The target is a helix-turn-helix transcriptional regulator from Gemmatimonadota, possibly just one domain of it.

Target sequence: MNTIVSTSRTPDVLRELGARLKTVRLRQNLRVKDLAARAGVGARTIDRMEAGYSVGTDTLVRIMRGLGRIQAFEAFIPPPEPSPYEIDRLKGKQRQRASRRPPPESGS

Starting nanobody, numbered sequentially along the chain: QVQLQESGGGLVQAGGSLRLSCAASGSISSFDSMGWYRQAPGKQREFVAISQGSYTNYAGSVKGRFTISRDNAKNTVYLQMNSLEPEDTAVYYCNVLKGPGGYWGQGTQVTVSA

Computed backbone of the complex, before any changes:
């Protein structure tokens, strides 16, 4: 496995991501067919992703879900948080925000 | 380490119902994937269903007849199997994916007689 660094080129990053995904799949004892069925994609799509070919973002999401790793996207692009300025403004208007909507339930 | 115990298999007539259970030891969150595979005699293992958070997915051959559910407080996944057909005869395996790890049960036999 190669380290991804700030100077890594896109094709090299794609190959490394494919290799890492293959390693995870194998540690999970999943055949290519198993992952394909879980993700709702063709087996050739899994082969292409693991070989470092470009795939659509919807395909990436499906494959990550198939690996049981959909939560990795929370770390990859975290939900934006209010800025310190936005937090200070909300504190100044706490009475206006006393009733809160129920938090959204966790979803897929 | 996750250990899995399937139960609920057995012999049933076509058109009947069975409910499979799979209890997992260890810490399982609602975002960990729990699911079912099956392997019929002389065939390769095939996907049946998964549950991950509020997401569920089914193989086309069982959609509408089988329902996956889970009790996260008990670390248990269920497979309600209705309108069983002889083609559903297989060993059913529970599966859990947690982080980079994949865990599999030993299986429970389901036999559907004509």
């Amino acid at each position: 496995m190669n380290t991804i660094v700030s100077t890594s080129r896109t094709p090299d990053v794609l190959r490394e991501l494919g290799a890492r995904l293959k390693t995870v799949r194998l540690r999970q004892n999943l055949r290519v067919k198993d992952l394909a069925a879980r993700a709702g994609v063709g087996a050739r799509t899994i082969d292409r992703m693991e070989a470092g070919y470009s795939v659509g973002t919807d395909t990436l999401v499906r494959i990550m879900r198939g690996l049981g790793r959909i939560q990795a996207f929370e770390a990859f692009i975290p939900p934006p948080e209010p800025s310190p300025y936005e937090i200070d403004r909300l504190k100044g208007k706490q009475r206006q925000r006393a009733s809160r909507r129920p938090p959204p339930e966790s979803g897929s | 380490q996750v250990q899995l115990q399937e139960s609920g298999g057995g012999l049933v007539q076509a058109g009947g119902s069975l409910r499979l259970s799979c209890a997992a030891s260890g810490s399982i969150s609602s975002f960990d994937s729990m699911g079912w595979y099956r392997q019929a005699p002389g065939k390769q293992r095939e996907f049946v269903a998964i549950s991950q958070g509020s997401y569920t997915n089914y193989a086309g051959s069982v959609k509408g007849r089988f329902t996956i559910s889970r009790d996260n407080a008990k670390n248990t996944v269920y497979l309600q199997m209705n309108s069983l057909e002889p083609e559903d005869t297989a060993v059913y395996y529970c599966n859990v994916l947690k982080g980079p790890g994949g865990y599999w049960g030993q299986g429970t036999q389901v036999t559907v007689s004509a």

Every structure and binding effect here is a computer prediction, with nothing measured.

Trial 1 swaps the binder's Ser33 to Glu in CDR1, where the serine hydrogen-bonds to the target's Arg38. In terms of binding, this presumably makes the design inferior to the parent sequence, the best design so far. The variant has no reliable pose. Glutamate looks like a natural partner for arginine, but it may be too long for a spot that serine already reaches from.

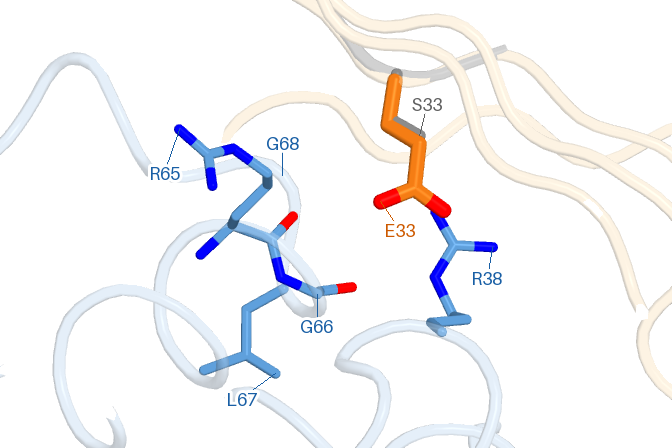
Ser33 (old, gray) to Glu (new, orange), overlaid on the parent's pose, with the target's Arg38 and Arg65 to Gly68 in blue. Only one of the repeated predictions is pictured each time, with dashes for its possible hydrogen bonds; some don't hold up in repeat predictions, and the text doesn't count them.

Trial 2 pairs Phe31 to Leu in CDR1 with Gly102 to Thr in CDR3. Phe31 has no consistent target contact, and Gly102 only grazes the target's Arg27 and Gln28. The change seems to hurt predicted binding, and the model cannot place the binder with confidence. Either residue might matter for loop shape, but the two effects can't be separated.

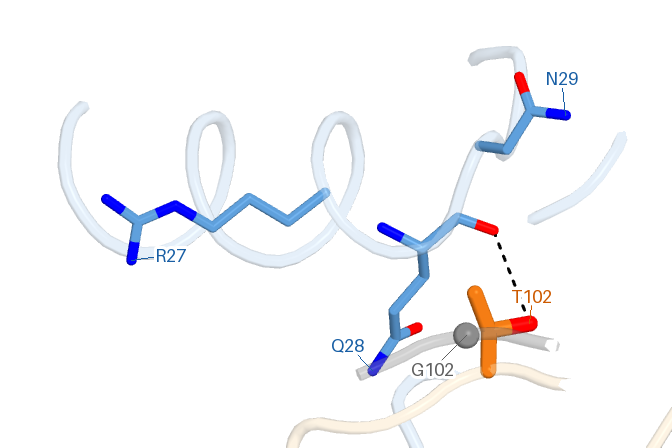
Gly102 to Thr, with the target's Arg27, Gln28 and Asn29.

Trial 3 takes Ile50 to Ala in CDR2 and Gly101 to Leu in CDR3. Ile50 rests against the target's Arg38, while Gly101 brushes its Gln28. According to the prediction, the pair makes the binder better at holding the target, so both swaps enter the parent sequence. Ala50 still meets Arg38, and Leu101 makes only glancing contact with Arg27 and Gln28. Alanine may give the arginine more room, though the contacts don't reveal which swap helps.

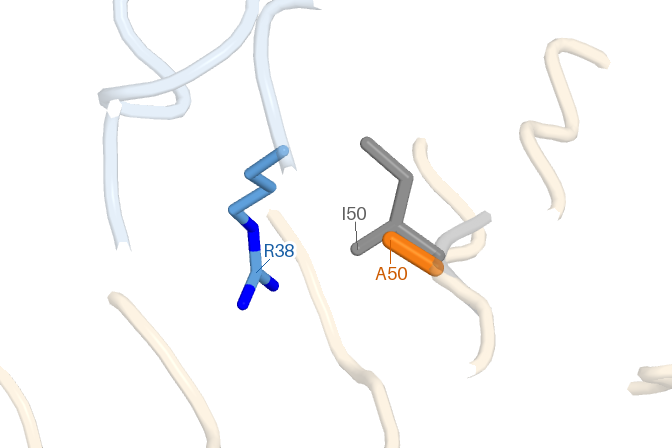
Ile50 to Ala beside the target's Arg38.

Trial 4 changes Asn57 to Tyr in CDR2, where the asparagine hydrogen-bonds to the backbone of the target's Arg38. The swap appears very detrimental to predicted binding and is dropped. No dependable pose emerges. A short amide suits a close approach to backbone, and a bulky ring probably can't make the same bond from there.

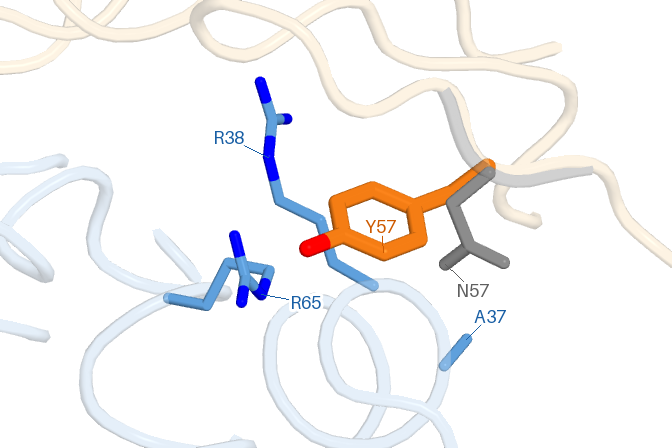
Asn57 to Tyr, overlaid on the parent's pose, with the target's Ala37, Arg38 and Arg65.

Trial 5 makes two CDR3 swaps, Leu97 to Ser and Leu101 to Arg. Leu97 sits against the target's Gln28, Arg38 and Leu67, whereas Leu101 just skims Arg27 and Gln28. The variant is presumably a far inferior binder to the parent sequence, and its placement is uncertain. Serine gives up most of a hydrophobic side chain, and the new arginine brings positive charge toward an arginine-rich surface. Either could be responsible.

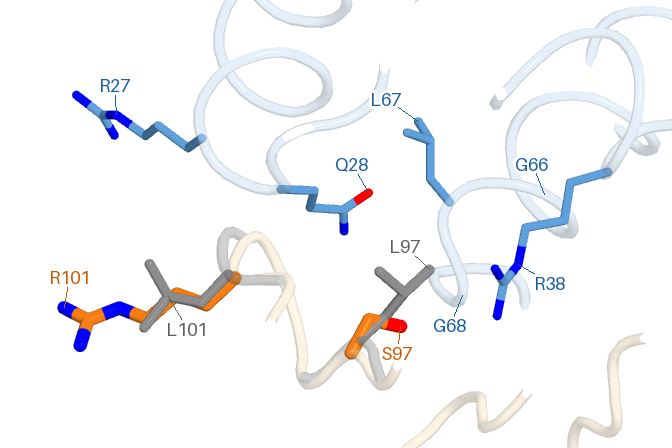
Leu97 to Ser and Leu101 to Arg, overlaid on the parent's pose, with the target's Arg27, Gln28, Arg38 and Leu67.

Trial 6 is Gly35 to Asp in CDR1, at a glycine in faint contact with the target's Arg38. The change seems to hurt in the prediction, so the glycine stays. Asp35 does lie against Arg38 and form a salt bridge with it. However, the binder's Tyr37 and Trp104 lose their hydrogen bonds to the backbone of the target's Asp34 and Asn29, respectively. Making room for the aspartate probably disturbs the surrounding fit by more than the salt bridge is worth.

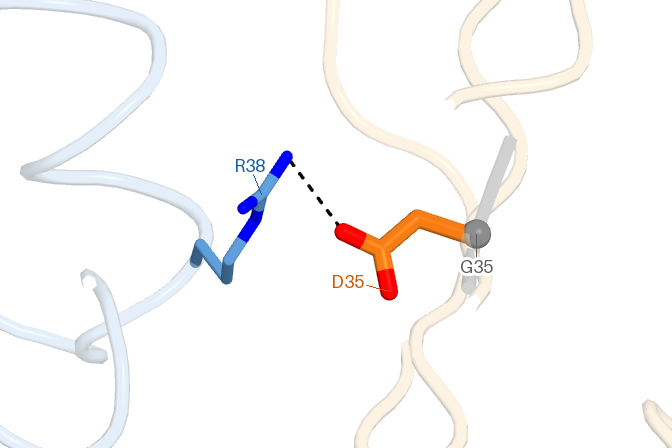
Gly35 to Asp next to the target's Arg38.

Trial 7 swaps Gly102 to Asn on its own, at the CDR3 position that grazes the target's Arg27 and Gln28. According to the prediction, this makes the binder much worse at holding the target, and there is no trustworthy pose. So slight a contact doesn't explain so large a loss. The loop may need a backbone conformation that favors glycine, or may lack space for a side chain, which would also fit trial 2.

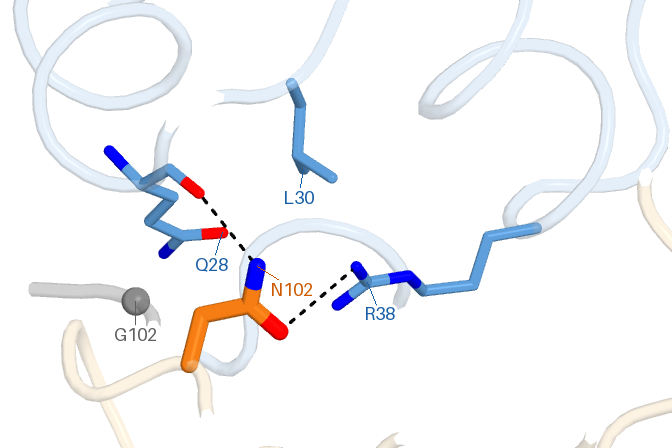
Gly102 to Asn, with the target's Gln28, Leu30 and Arg38.

Trial 8 tries Leu97 to Val, shortening the CDR3 residue that contacts the target's Gln28, Arg38 and Leu67. This appears strongly detrimental to modelled binding, and the complex no longer settles into a clear arrangement. Valine is hydrophobic too, but it branches right next to the backbone and has less reach. The site likely needs leucine's shape as well as its greasiness.

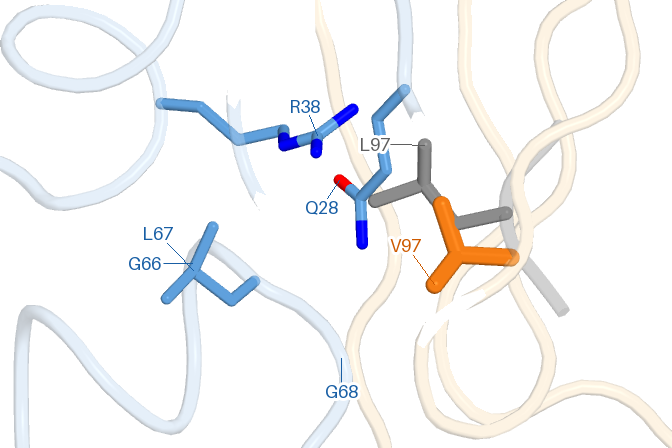
Leu97 to Val among the target's Gln28, Arg38 and Leu67.

Trial 9 combines Ser33 to Gln in CDR1 with Tyr55 to Asp in CDR2. The serine hydrogen-bonds to the target's Arg38, and the tyrosine leans on its Arg65. For binding, the result is presumably far inferior to the parent sequence, with no credible pose. Glutamine is about as long as the glutamate of trial 1, and aspartate removes a ring that can lie along an arginine, so both are suspects.

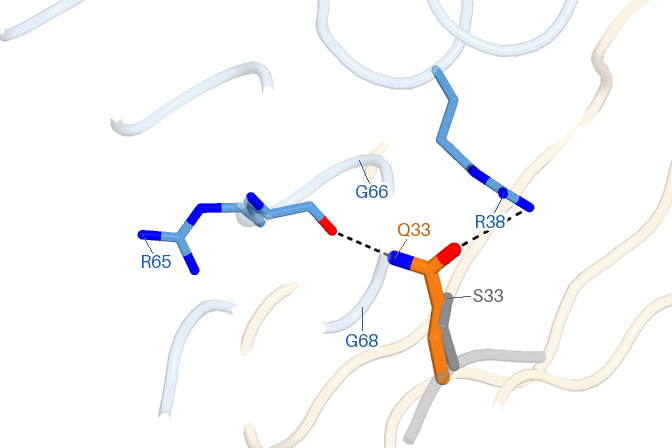
Ser33 to Gln, with the target's Arg38, Arg65, Gly66 and Gly68.

Trial 10 changes Gln52 to Thr in CDR2 and Gly99 to Gln in CDR3. Gln52 lies against the target's Arg65, and the backbone of Gly99 hydrogen-bonds to its Gln28. The change seems to help predicted binding, and both swaps are carried forward. Thr52 keeps the Arg65 contact. Gln99 gives up the Gln28 bond, but hydrogen-bonds to the target's Leu67 backbone and to Arg69, which it also rests against. That extra reach is a plausible source of the gain, although neither swap is tested alone here.

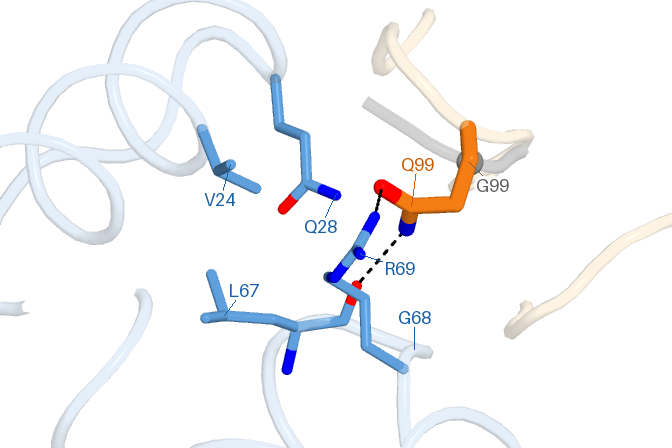
Gly99 to Gln, with the target's Gln28, Leu67 and Arg69.

Trial 11 swaps Asn95 to Asp and Gly102 to Ala, both in CDR3. Asn95 hydrogen-bonds to the target's Arg38, and Gly102 lightly touches Arg27 and Gln28. According to the prediction, the binder becomes much worse at holding the target, and its pose is unresolved. Given trial 7, losing the glycine could be enough, so this says little about aspartate at 95.

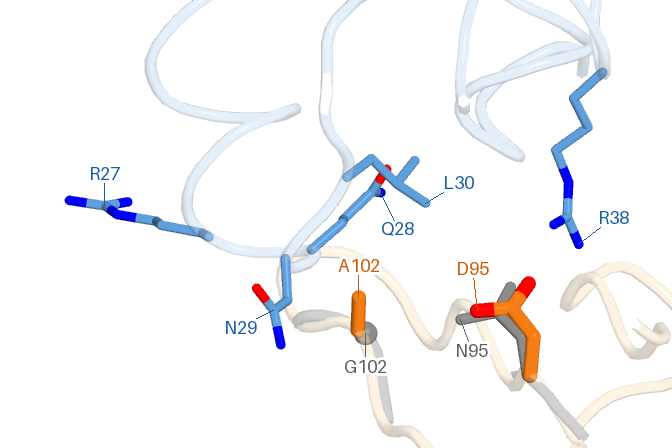
Asn95 to Asp and Gly102 to Ala, overlaid on the parent's pose, with the target's Arg27, Gln28 and Arg38.

Trial 12 takes both Leu97 and Leu101 to Phe. Leu97 is nestled against the target's Gln28, Arg38 and Leu67, and in this parent sequence Leu101 rests on Arg27. The pair appears highly detrimental to predicted binding, and the model finds no convincing way to seat the binder. A rigid ring may overfill the space at 97 that valine seemed to underfill, though Phe101 could contribute too.

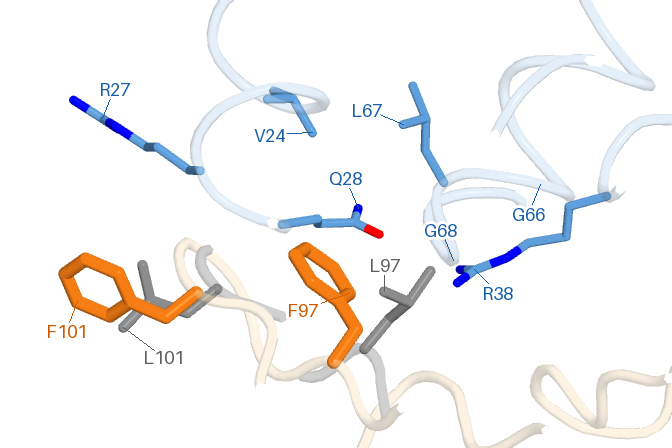
Leu97 to Phe and Leu101 to Phe, with the target's Arg27, Gln28, Arg38 and Leu67.

Trial 13 puts in Asp32 to Phe in CDR1 and Asn95 to Tyr in CDR3. Asp32 contacts the target's Gly68, and Asn95 hydrogen-bonds to its Arg38. In terms of binding, the variant is presumably far inferior to the parent sequence.

Phe32 now touches the target's Gly107 instead, while Tyr95 hydrogen-bonds to the Gln28 backbone and presses on Leu30 and Arg38. The binder also gains contacts from Gln44 to the target's Lys33 and from Gln99 to its Gly68 backbone. But Arg38 loses its hydrogen bonds with the binder's Asn95 and Tyr37, and its packing with Ala50 and Leu97. The tyrosine may be pushing that arginine out of place, although Phe32 can't be ruled out.

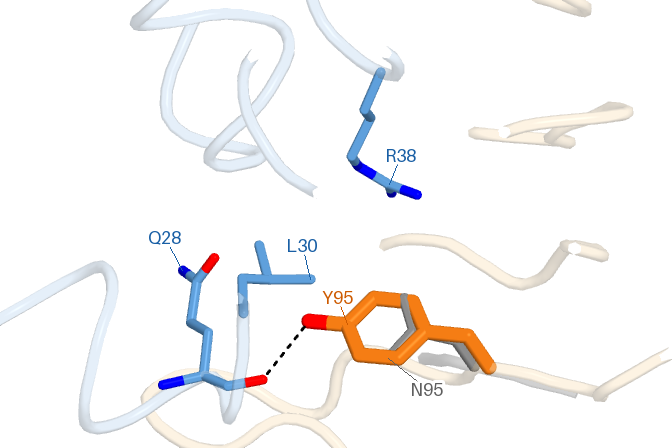
Asn95 to Tyr, with the target's Gln28, Leu30 and Arg38.

Trial 14 brings together Tyr55 to Trp in CDR2 with Gln99 back to Gly and Pro100 to Glu in CDR3. Tyr55 leans on the target's Arg65, Gln99 bonds to its Leu67 backbone and Arg69, and Pro100 hardly reaches Arg27 and Gln28. The change seems to help in the prediction, and all three swaps join the parent sequence.

Trp55 stays on Arg65, and Gly99 recovers its backbone bond to Gln28. Glu100 lies against the target's Val24 and forms a salt bridge with Arg27. Elsewhere, the binder's Met34 backbone now hydrogen-bonds to Arg38, and Thr52 to the Arg65 backbone. A broader ring on one arginine and an acid beside another both make chemical sense, but the credit belongs to the set.

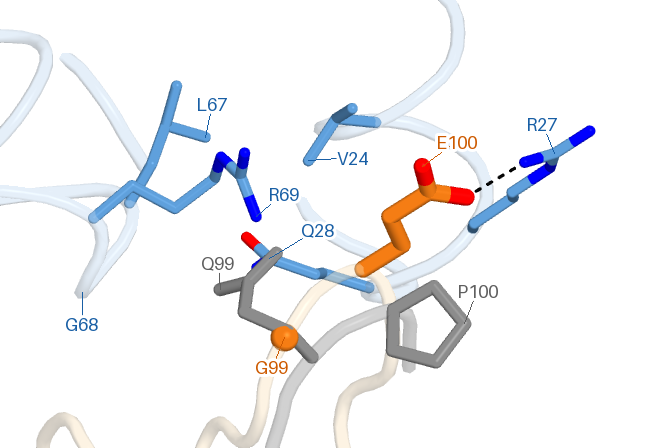
Gln99 to Gly and Pro100 to Glu, with the target's Val24, Arg27, Gln28 and Arg69.

Trial 15 returns Trp55 to Tyr and adds Leu97 to Thr and Leu101 to Arg. Trp55 covers the target's Arg65, Leu97 contacts Gln28, Arg38 and Leu67, and Leu101 brushes Arg27 and Gln28. According to the prediction, these swaps make the binder much worse at holding the target.

Tyr55 and Arg101 keep their predecessors' contacts, but Thr97 reaches only Gln28. The pose shifts, and the binder loses the hydrogen bonds from Ser33 and Met34 to Arg38 and from Thr52 to the Arg65 backbone. Losing Leu97 is the likeliest cause, since threonine is shaped much like the valine of trial 8.

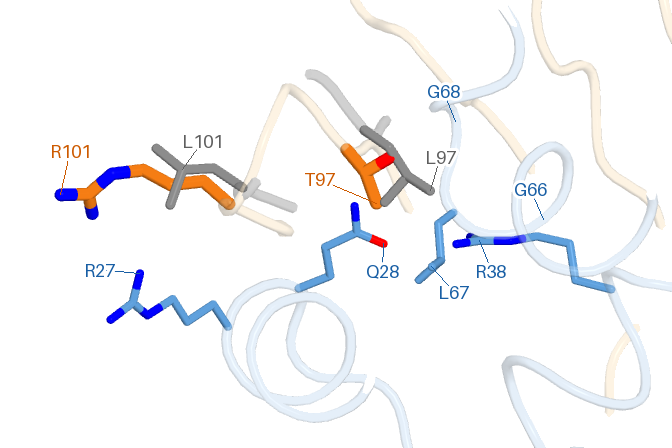
Leu97 to Thr and Leu101 to Arg, with the target's Arg27, Gln28, Arg38 and Leu67.

Trial 16 swaps Asn57 to Ser and Gly99 to Gln. Asn57 hydrogen-bonds to the backbone of the target's Ala37 and Arg38, and Gly99 uses its own backbone to bond to Gln28. The combination appears very detrimental to predicted binding and yields no reliable pose. Gln99 was accommodated in trial 10, so I suspect serine is too short to replace the amide at 57. Still, Gln99 now has a different neighbor at 100 and may share the blame.

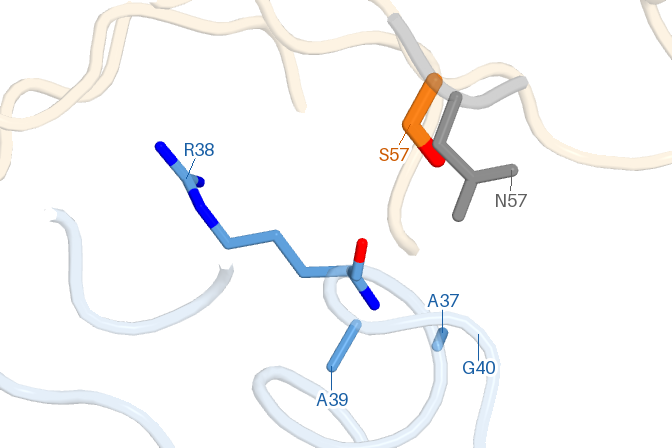
Asn57 to Ser, overlaid on the parent's pose, with the target's Ala37 to Gly40.

Trial 17 changes Ser33 to Ile and Ala50 to Met. Both old residues meet the target's Arg38, the serine through a hydrogen bond and the alanine through packing. As a binder, the variant is presumably far inferior to the parent sequence.

Both new side chains touch Arg38, and Ile33 also reaches Gly68, but it has no hydroxyl to bond with. The binder's Gly102 gains a backbone-to-backbone bond with the target's Arg27, while Asp32 leaves Gly68 and the bonds from Met34 to Arg38 and Thr52 to Arg65 disappear. Together, the swaps probably crowd the arginine and deprive it of polar partners.

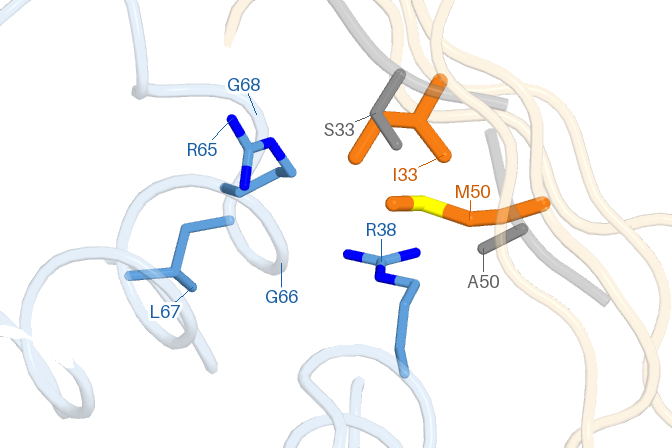
Ser33 to Ile and Ala50 to Met, with the target's Arg38, Arg65 and Gly68.

Trial 18 takes Thr52 back to Gln in CDR2. The threonine rests on the target's Arg65 and hydrogen-bonds to its backbone. The change seems to help predicted binding and is kept. Gln52 now lies against the target's Gly68 and bonds to its backbone, although the binder's Asp32 loses contact with Gly68 and Met34 loses its bond to Arg38. The longer amide likely finds a better partner there. The original Gln52 sat on Arg65 instead, so its role seems to depend on the surrounding residues.

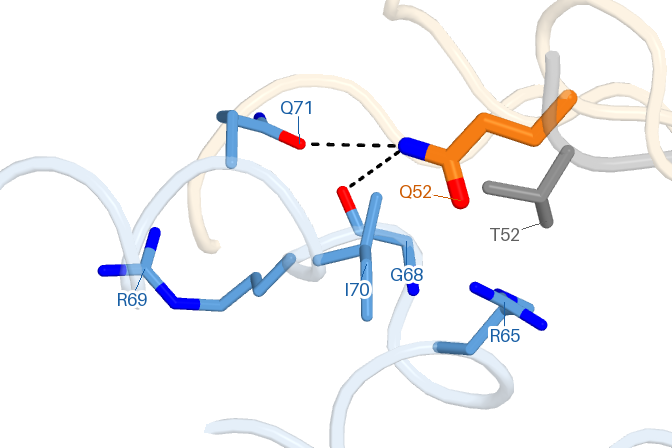
Thr52 to Gln, with the target's Arg65, Gly68 and Arg69.

Trial 19 swaps Glu100 to Phe and Leu101 to Asn in CDR3. Glu100 contacts the target's Val24 and forms a salt bridge with Arg27, while Leu101 skims Arg27 and Gln28. According to the prediction, the binder is no better or worse at holding the target, so the parent sequence stands. Phe100 lies against Val24 and Arg69, Asn101 stays peripheral, and Gly99 loses its bond to Gln28. The ring's packing may make up for the lost polar contacts, which suggests the salt bridge is replaceable.

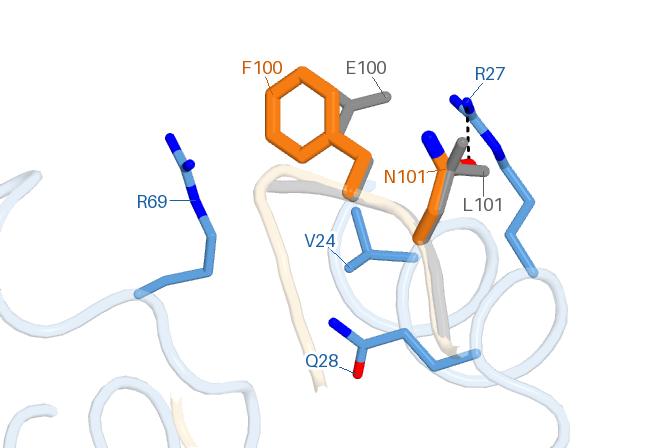
Glu100 to Phe and Leu101 to Asn, with the target's Val24, Arg27, Gln28 and Arg69.

The best design overall is the one from trial 18, which has a confidently modelled interface and is predicted to bind far better than the starting nanobody. Its net swaps are Ile50 to Ala, Tyr55 to Trp, Pro100 to Glu and Gly101 to Leu.

Final sequence: QVQLQESGGGLVQAGGSLRLSCAASGSISSFDSMGWYRQAPGKQREFVAASQGSWTNYAGSVKGRFTISRDNAKNTVYLQMNSLEPEDTAVYYCNVLKGELGYWGQGTQVTVSA

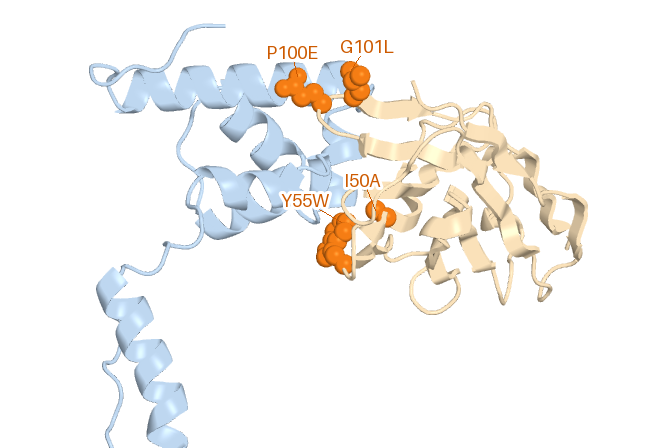
The whole final complex, with the target in pale blue, the binder in pale orange and the side chains that differ from the start as orange spheres.

Above all, the predictions favor a close but uncrowded fit around the target's Arg38. On the binder, that means small polar partners at Ser33 and Asn95, little bulk at Gly35 and Ala50, and an Asn57 amide for the target's Ala37 and Arg38 backbone. Leu97 spans the target's Gln28, Arg38 and Leu67, and every variant replacing it fares much worse. The same caution applies to the binder's Gly102, despite its minimal contact.

Further out, the favored design has an aromatic ring at 55 on the target's Arg65 and a glutamine at 52 reaching its Gly68 backbone. Binder positions 99 to 101 look more flexible, with either an acid or a ring workable at 100. The framework also carries part of the interface, though no trial changes it. The binder's Tyr37 and Arg45 engage the target's Asp34, Gln44 bonds to Arg31 and Lys33, Phe47 lies on Ala37 and Arg38, and Trp104 contacts Gln28 through Leu30.

The predictions argue against enlarging the residues around the target's Arg38, replacing the binder's Leu97, Asn57 or Gly102, and adding acids merely because an arginine is near. On this target, a new salt bridge can come with worse predicted binding if the surrounding fit suffers.